# Side-chain requirements of a minibinder for a GatB/YqeY domain protein

The target was a GatB/YqeY domain-containing protein from Bradymonadales, possibly a single domain of it, with the sequence: MASIFERIQDETKDAMRARDTERATALRMLTSALKNKQIDLRRELTDEDAIDVLSTEAKKRREASEAYRTGGRDELADKEERELHLVEKYLPQQLTDAEASAIVAEAITESGAESRRDMGKVMAVVMPRLKGRYDGSKVKDLVMAKLD

The starting design was a 76-residue minibinder: SEEEKREKAYEKAKPLIEKEMELIKEEYKDVLSPEVVEKLKQQALEEARKEVQQPFTPMPQLRPVNEIVVEYLEEQ

Predicted starting complex, target first:
């Protein structure tokens, strides 16, 4: 079975052979981010490591698309969304807000959290379950909304 | 000021572009001469500087450097 990193490397080569410049450029950027992570870790990447990197890359493109849209640069926003879609092919299926909220509620119950003082206990339970599937910057707000 | 914000954006992007070009240099060492790598790097830095001059520009991305390199490799 090819790893996520190997699949991205192979698809980068395929895009270049097909002279699909936009796709090749986007995949090259992902390859670079993954290589940098591997250098930092000083070991081969696991699929979990790759998901962490790709989640960050997806967030960057989502934020860039929103900024370009707000700035009236719709063509560039559309390009960021196409690249976001490409990254998401390698990520687990994304959760809706309702689905993430339910997982947070389960995590609060399982952790035994009773107040915002217990935030760390809840986050330790919920983050592995939401990793790569939901915007991590929103998770804390969901937990705070359910704790006193 | 706006000019100070744009200069800070470029200063953050520049080392990222330089690091990316070092990775590309090692990866395509058999295809890209050091002279070509330097020319592509200068081209990427120039594109990044132009990008930060545009209104409503978010932080420059590595897209210009990767696009420039991919286009060059496809022409070879």
């Amino acid at each position: 079975m090819a790893s996520i990193f190997e699949r991205i490397q192979d698809e980068t080569k395929d895009a270049m052979r097909a002279r699909d410049t936009e796709r090749a450029t986007a995949l090259r950027m992902l390859t670079s981010a993954l290589k940098n992570k591997q250098i930092d870790l000083r070991r081969e990447l696991t699929d979990e490591d790759a998901i962490d990197v790709l989640s960050t890359e997806a967030k960057k493109r989502r934020e860039a698309s929103e900024a370009y849209r707000t700035g009236g640069r719709d063509e560039l926003a559309d390009k960021e969304e196409r690249e976001l879609h490409l990254v998401e092919k390698y990520l687990p299926q994304q959760l809706t807000d309702a689905e993430a909220s339910a997982i947070v509620a389960e995590a609060i119950t399982e952790s035994g959290a009773e107040s915002r003082r217990d935030m760390g206990k809840v986050m330790a339970v919920v983050m592995p379950r939401l990793k790569g599937r939901y915007d991590g910057s929103k998770v804390k707000d969901l937990v705070m909304a359910k704790l006193d | 000021s706006e000019e100070e914000k744009r200069e800070k954006a470029y200063e953050k992007a520049k080392p990222l572009i330089e690091k990316e070009m070092e990775l590309i240099k090692e990866e395509y060492k058999d295809v890209l001469s050091p002279e070509v790598v330097e020319k592509l790097k200068q081209q990427a830095l120039e594109e990044a500087r132009k990008e930060v001059q545009q209104p409503f520009t978010p932080m420059p991305q590595l897209r210009p450097v990767n696009e420039i390199v991919v286009e060059y490799l496809e022409e070879q």

The site was mostly helical. One stretch of the target, from M16 to I39, presented the loop residue R19 along with T21, R28, M29, S32 and K35. Another contributed A64, A67 and Y68, and a third the acidic E80 and E83. The binder met this surface with its first and third helices and a loop. All structures and binding outcomes described here were predicted by computer, and none was measured. Each round tested a mutation in the working design, the best obtained up to that point.

## Round 1: I24A

I24A, in the binder's first helix, was predicted to impair binding severely. The isoleucine had only grazed target R28, yet the alanine variant could not be placed on the target with confidence. So slight a contact does not explain the loss, and the larger side chain may instead have supported the binder's own packing.

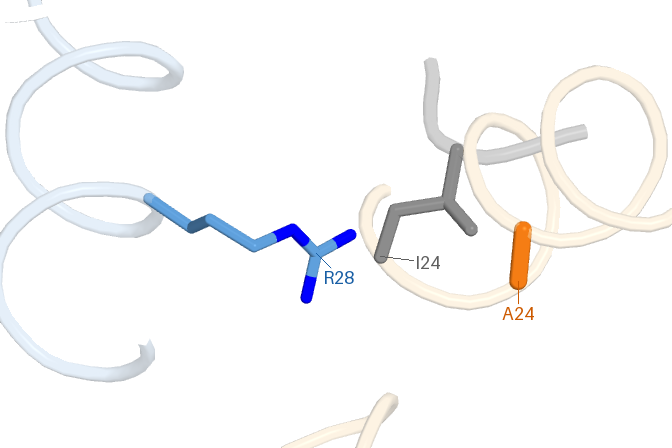
I24A beside target R28, with the old side chain in gray, the new one in orange and target residues in blue. Only one of the repeated predictions is pictured each time, with dashes for its possible hydrogen bonds; only those that persist from model to model count as bonds in the text.

## Round 2: F56T

In the binder's loop, F56T caused a large drop in predicted binding. The phenylalanine had rested against target G71, and with threonine no reliable pose emerged. Glycine leaves backbone exposed for a flat ring to cover, which a small, branched side chain probably could not do.

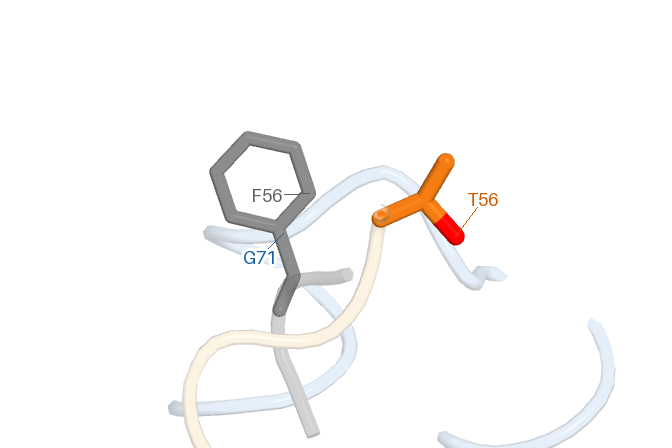
F56T near target G71, with the variant laid onto the earlier design's pose.

## Round 3: V70I

V70I, in the third helix, was also predicted to impair binding greatly. The valine had nestled against target T21, A24 and R28, whereas the isoleucine variant had no dependable placement. Since isoleucine is just one carbon larger, the result suggested a snug fit with little spare room.

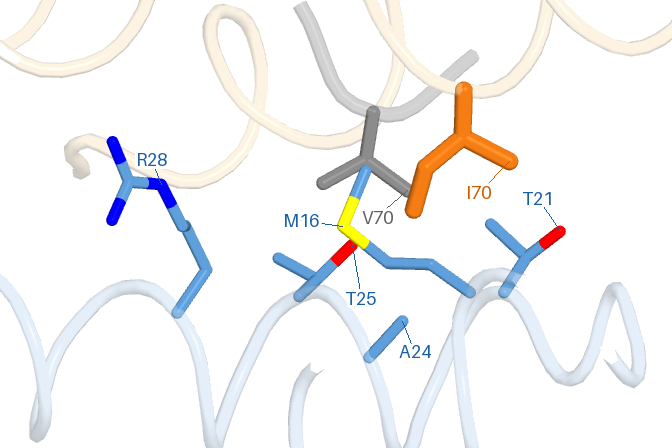
V70I among target M16, T21, A24, T25 and R28.

## Round 4: P58K

Predicted binding fell sharply with the loop mutation P58K. Proline had lain against target A67 and Y68, and the pose became uncertain once it was replaced. A flexible, charged lysine may have lost both the compact nonpolar contact and the backbone restraint that shaped the loop.

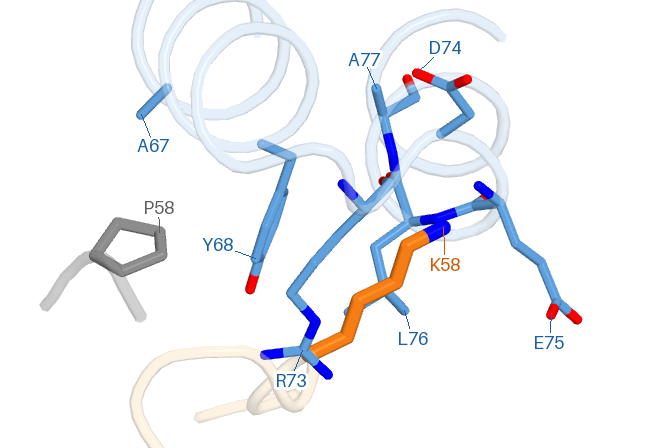
P58K near target A67, Y68 and residues R73 to A77, with the variant superimposed on the earlier design's pose.

## Round 5: E67K

E67K, a charge reversal in the third helix, was predicted to improve binding greatly and was carried into the working design. The glutamate had brushed target T25, and the lysine made only glancing contact with T21 and T25. Elsewhere, binder L23 came to pack against target S32, and binder Y28 against target R28. The lysine's own contacts did not account for the gain, so it may have acted indirectly, through overall charge or the seating of the first helix.

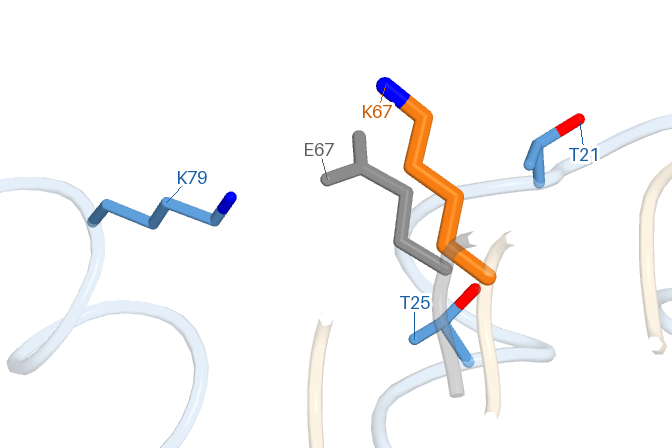
E67K with target T21, T25 and K79.

## Round 6: E74I

Near the end of the third helix, E74I improved predicted binding and joined E67K in the working design. Like the glutamate, the isoleucine packed against target M16, R19 and T21 and kept a backbone hydrogen bond to R19, but it gave up the hydrogen bond to T21. Methionine, the threonine methyl group and the arginine stem offer a largely nonpolar surface, which probably suited a hydrocarbon side chain better.

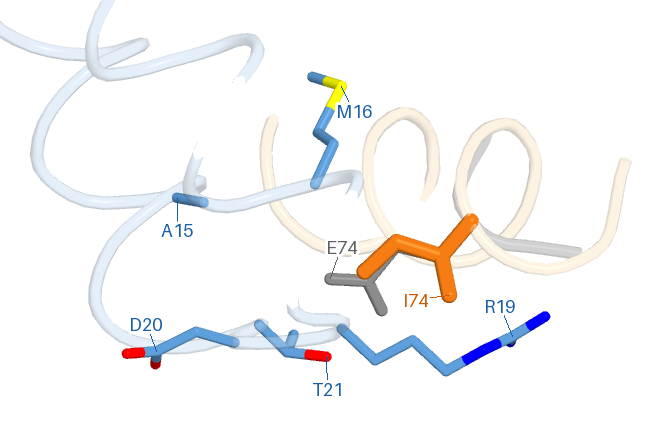
E74I against target A15, M16, R19, D20 and T21.

## Round 7: E71F

E71F, also in the third helix, was predicted to impair binding substantially and was discarded. The glutamate had hardly reached target T21, whereas the phenylalanine packed against it. The added contact did not explain the decline. One possibility is that the glutamate had helped the binder's helix, for example by pairing with its K67 a turn away.

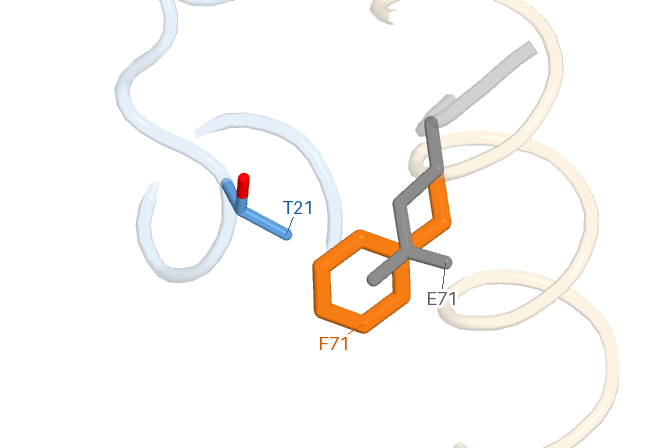
E71F beside target T21.

## Round 8: K19M

Predicted binding was impaired by K19M in the first helix. The binder's lysine had hydrogen-bonded to target N36, while methionine formed no lasting contact with the target. Methionine has a similar shape but lacks the terminal amino group, so the polar tip was probably what mattered.

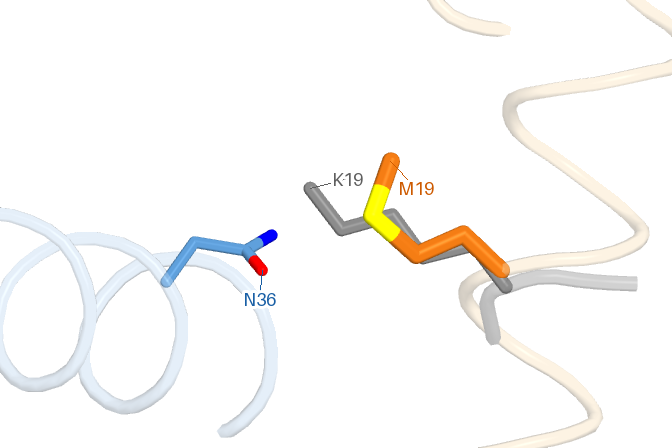
K19M near target N36.

## Round 9: I74Q

I74Q was predicted to impair binding heavily, and the working design kept its isoleucine. Glutamine preserved the packing on target M16 and R19 and the backbone bond to R19, but traded packing on T21 for a hydrogen bond. Binder E75 also lost its salt bridge to target R19. Glutamate and glutamine had each hydrogen-bonded to T21 and each fared worse than isoleucine, which suggested that nonpolar cover was worth more here.

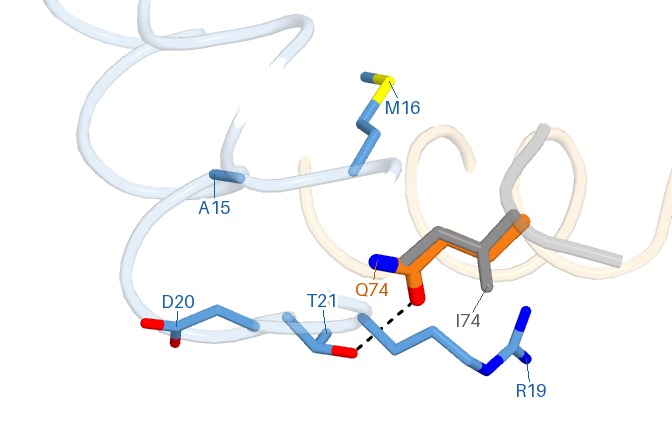
I74Q with target A15, M16, R19, D20 and T21.

## Round 10: N66Q

N66Q, in the third helix, left predicted binding essentially unchanged and was not adopted. Either amide hydrogen-bonded to target R28 and packed against R28 and M29. The position apparently tolerated extra length when the polar group was preserved.

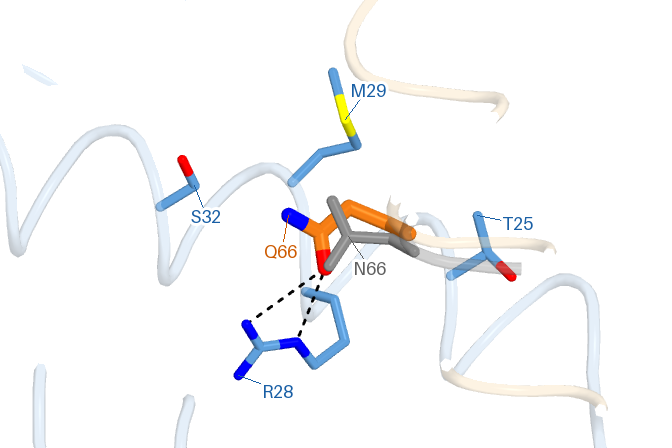
N66Q among target T25, R28, M29 and S32.

## Round 11: E20Q

Neutralizing a first-helix charge with E20Q greatly impaired predicted binding. Glutamine retained the hydrogen bond to target S32 but could not form the salt bridge to R28. Binder N66 switched its hydrogen bond from R28 to S32, binder E75 lost its pairing with target R19, and binder L23 gained packing on I39. With the shape nearly unaltered, the missing charge opposite R28 was the likely cause.

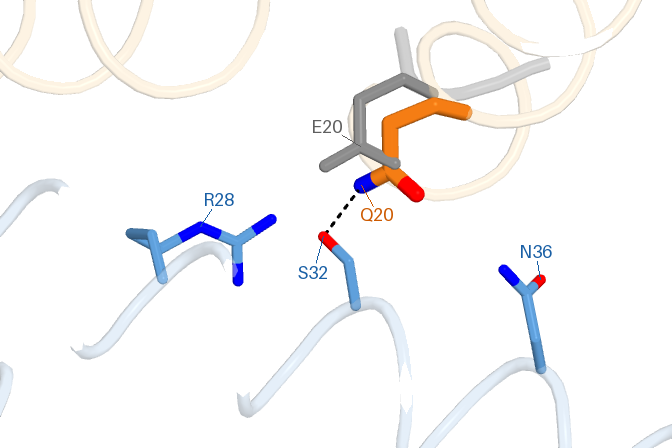
E20Q facing target R28, S32 and N36.

## Round 12: Y28N

A large loss of predicted binding followed Y28N in the first helix. The binder's tyrosine had packed against target R28, which asparagine scarcely reached. That arginine also lost its salt bridge with binder E20 and its hydrogen bond with binder N66, although binder F56 and V70 gained packing on target G71 and M16, respectively. The ring may have held the flexible arginine in position for its polar partners.

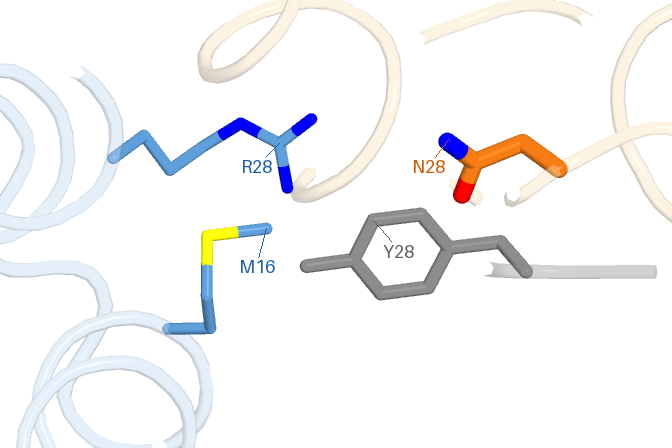
Y28N with target M16 and R28.

## Round 13: L23P

L23P, within the first helix, was predicted to impair binding severely. In the working design the leucine only skimmed target S32, N36 and I39, and proline skimmed N36 alone. Binder E20 lost its bonds to target R28 and S32, binder N66 turned from R28 to S32, and binder Q61 gained packing on Y68. Proline cannot donate a helical backbone hydrogen bond, so it probably distorted the segment carrying E20.

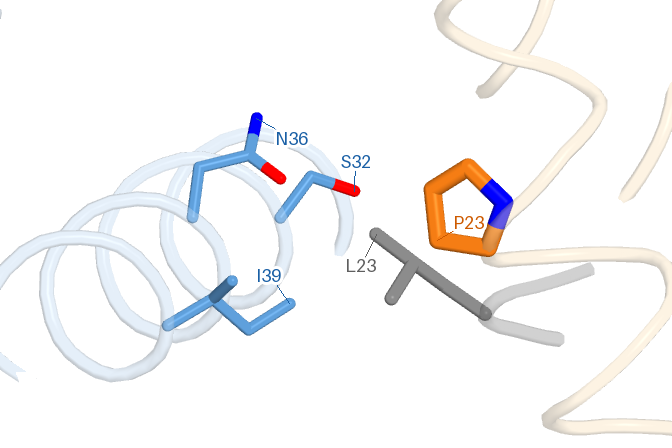
L23P near target S32, N36 and I39.

## Round 14: F56Y

The loop mutation F56Y made no appreciable difference to predicted binding, and phenylalanine was retained. By this stage the binder's F56 lay against target A64, A67 and Y68, with a backbone hydrogen bond to Y68, and tyrosine reproduced these contacts. Together with the earlier threonine result, this pointed to a need for an aromatic ring, with or without a hydroxyl.

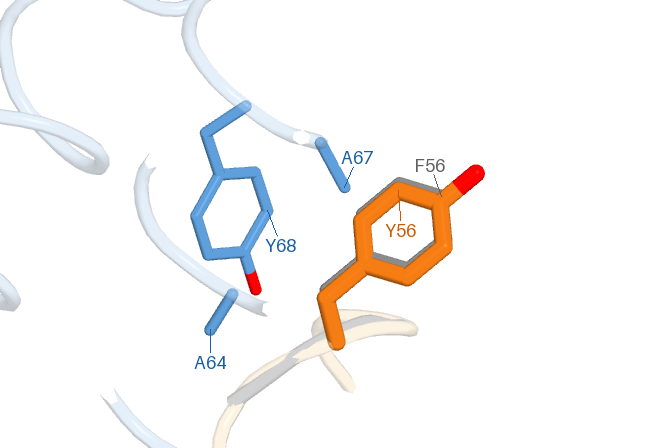
F56Y against target A64, A67 and Y68.

## Round 15: N66W

With N66W, predicted binding deteriorated steeply. Tryptophan still packed on target R28 and M29 but lost the hydrogen bond to R28. The salt bridges from binder E20 to target R28 and from binder E75 to target R19 disappeared, and binder F56 exchanged packing on A67 for G71. Unlike glutamine, the bulky indole offered no carbonyl to the arginine, and it may have crowded the surrounding contacts.

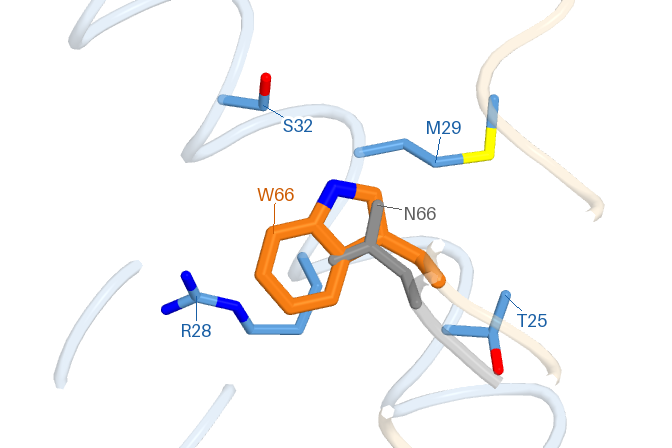
N66W among target T25, R28, M29 and S32.

## Round 16: E20D

E20D kept the negative charge but was predicted to impair binding greatly. Where glutamate had engaged target R28 and S32, the shorter aspartate held no stable contact. Binder F56 slid from target A67 and Y68 to G71, and binder R63 left M29, while binder Q61 and N66 gained hydrogen bonds to Y68 and S32, respectively. Taken with E20Q, this implied that the position needed both the charge and the reach of glutamate.

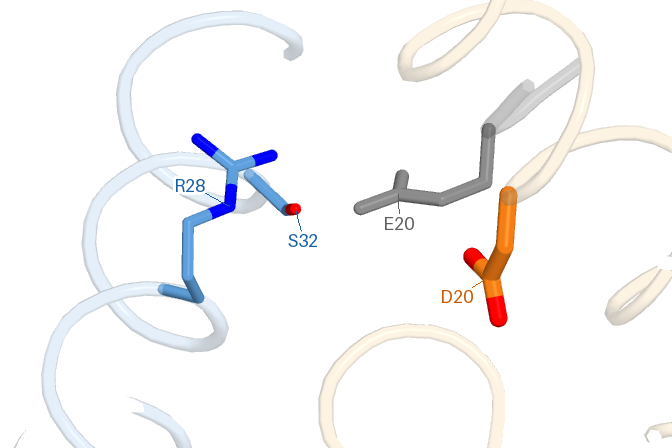
E20D opposite target R28 and S32.

## Round 17: R63G

R63G, early in the third helix, markedly impaired predicted binding. The binder's arginine had packed on target M29 and formed salt bridges with E80 and E83, despite the like charge of target R61 nearby. Glycine barely reached T25 and M29. Losing the charge pairing and packing probably explained much of the decline, though glycine may also have loosened the helix.

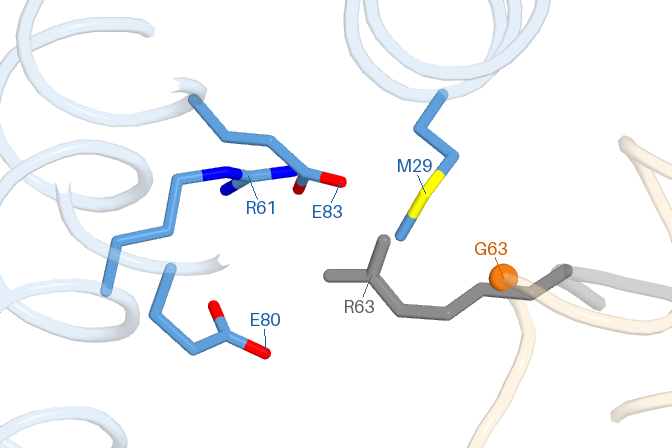
R63G with target M29, R61, E80 and E83.

## Round 18: E27R

The first-helix charge reversal E27R was predicted to impair binding severely and was not kept. Glutamate had formed salt bridges with target R28 and K35. The variant adopted a different pose, in which the arginine paired with target E80 and E83, packed on T25, M29, K79 and E83, and lay near the positive R61 and K79. Repulsion from R28 and K35 plausibly displaced the binder, and the new contacts did not compensate.

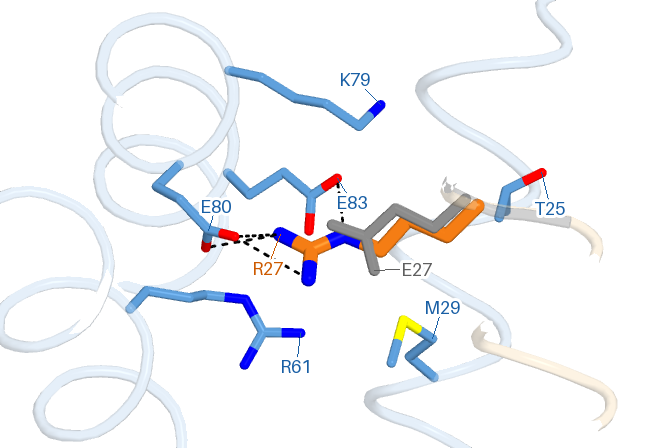
E27R with target T25, M29, R61, K79, E80 and E83, the old binder laid onto the new pose.

## The final design

The best design overall was E67K+E74I, which had a confidently modelled interface and was predicted to bind far better than the starting design. Its sequence was: SEEEKREKAYEKAKPLIEKEMELIKEEYKDVLSPEVVEKLKQQALEEARKEVQQPFTPMPQLRPVNKIVVEYLIEQ

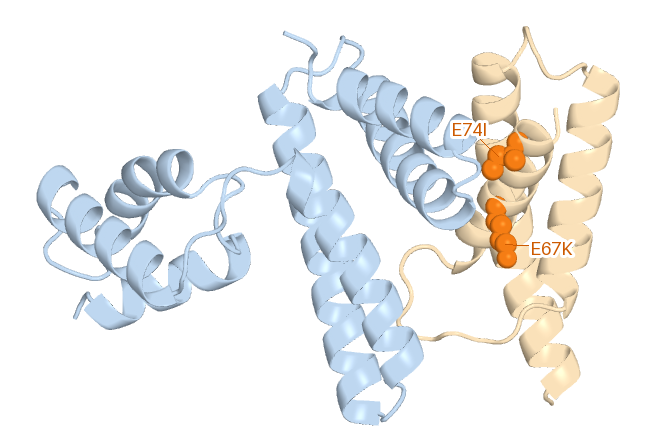
The final complex, with the target in pale blue, the binder in pale orange and the side chains that differ from the start as orange spheres.

## What the predictions favored

The predictions favored a binder organized around target R28. This called for glutamates at binder positions 20 and 27, the latter also reaching target K35, a tyrosine at 28 to lie against the arginine, and an amide at 66. Binder R63 supplied the opposite charge to target E80 and E83, and binder K19 a hydrogen bond to N36. Lysine was strongly preferred to glutamate at binder position 67, for reasons its contacts left unclear.

Nonpolar contacts were favored when they fitted closely: valine at binder position 70 against target T21 and A24, isoleucine at 74 over M16, R19 and T21, and phenylalanine or tyrosine at 56 against A64, A67 and Y68. Binder I24 and P58 were also best left in place.

The predictions argued against neutralizing or shortening binder E20, reversing the charge of E27, stripping the side chain from R63 and placing proline within the first helix. They also disfavored polar side chains at binder position 74, tryptophan at 66, isoleucine at 70 and phenylalanine at 71, even where the new residue added a contact.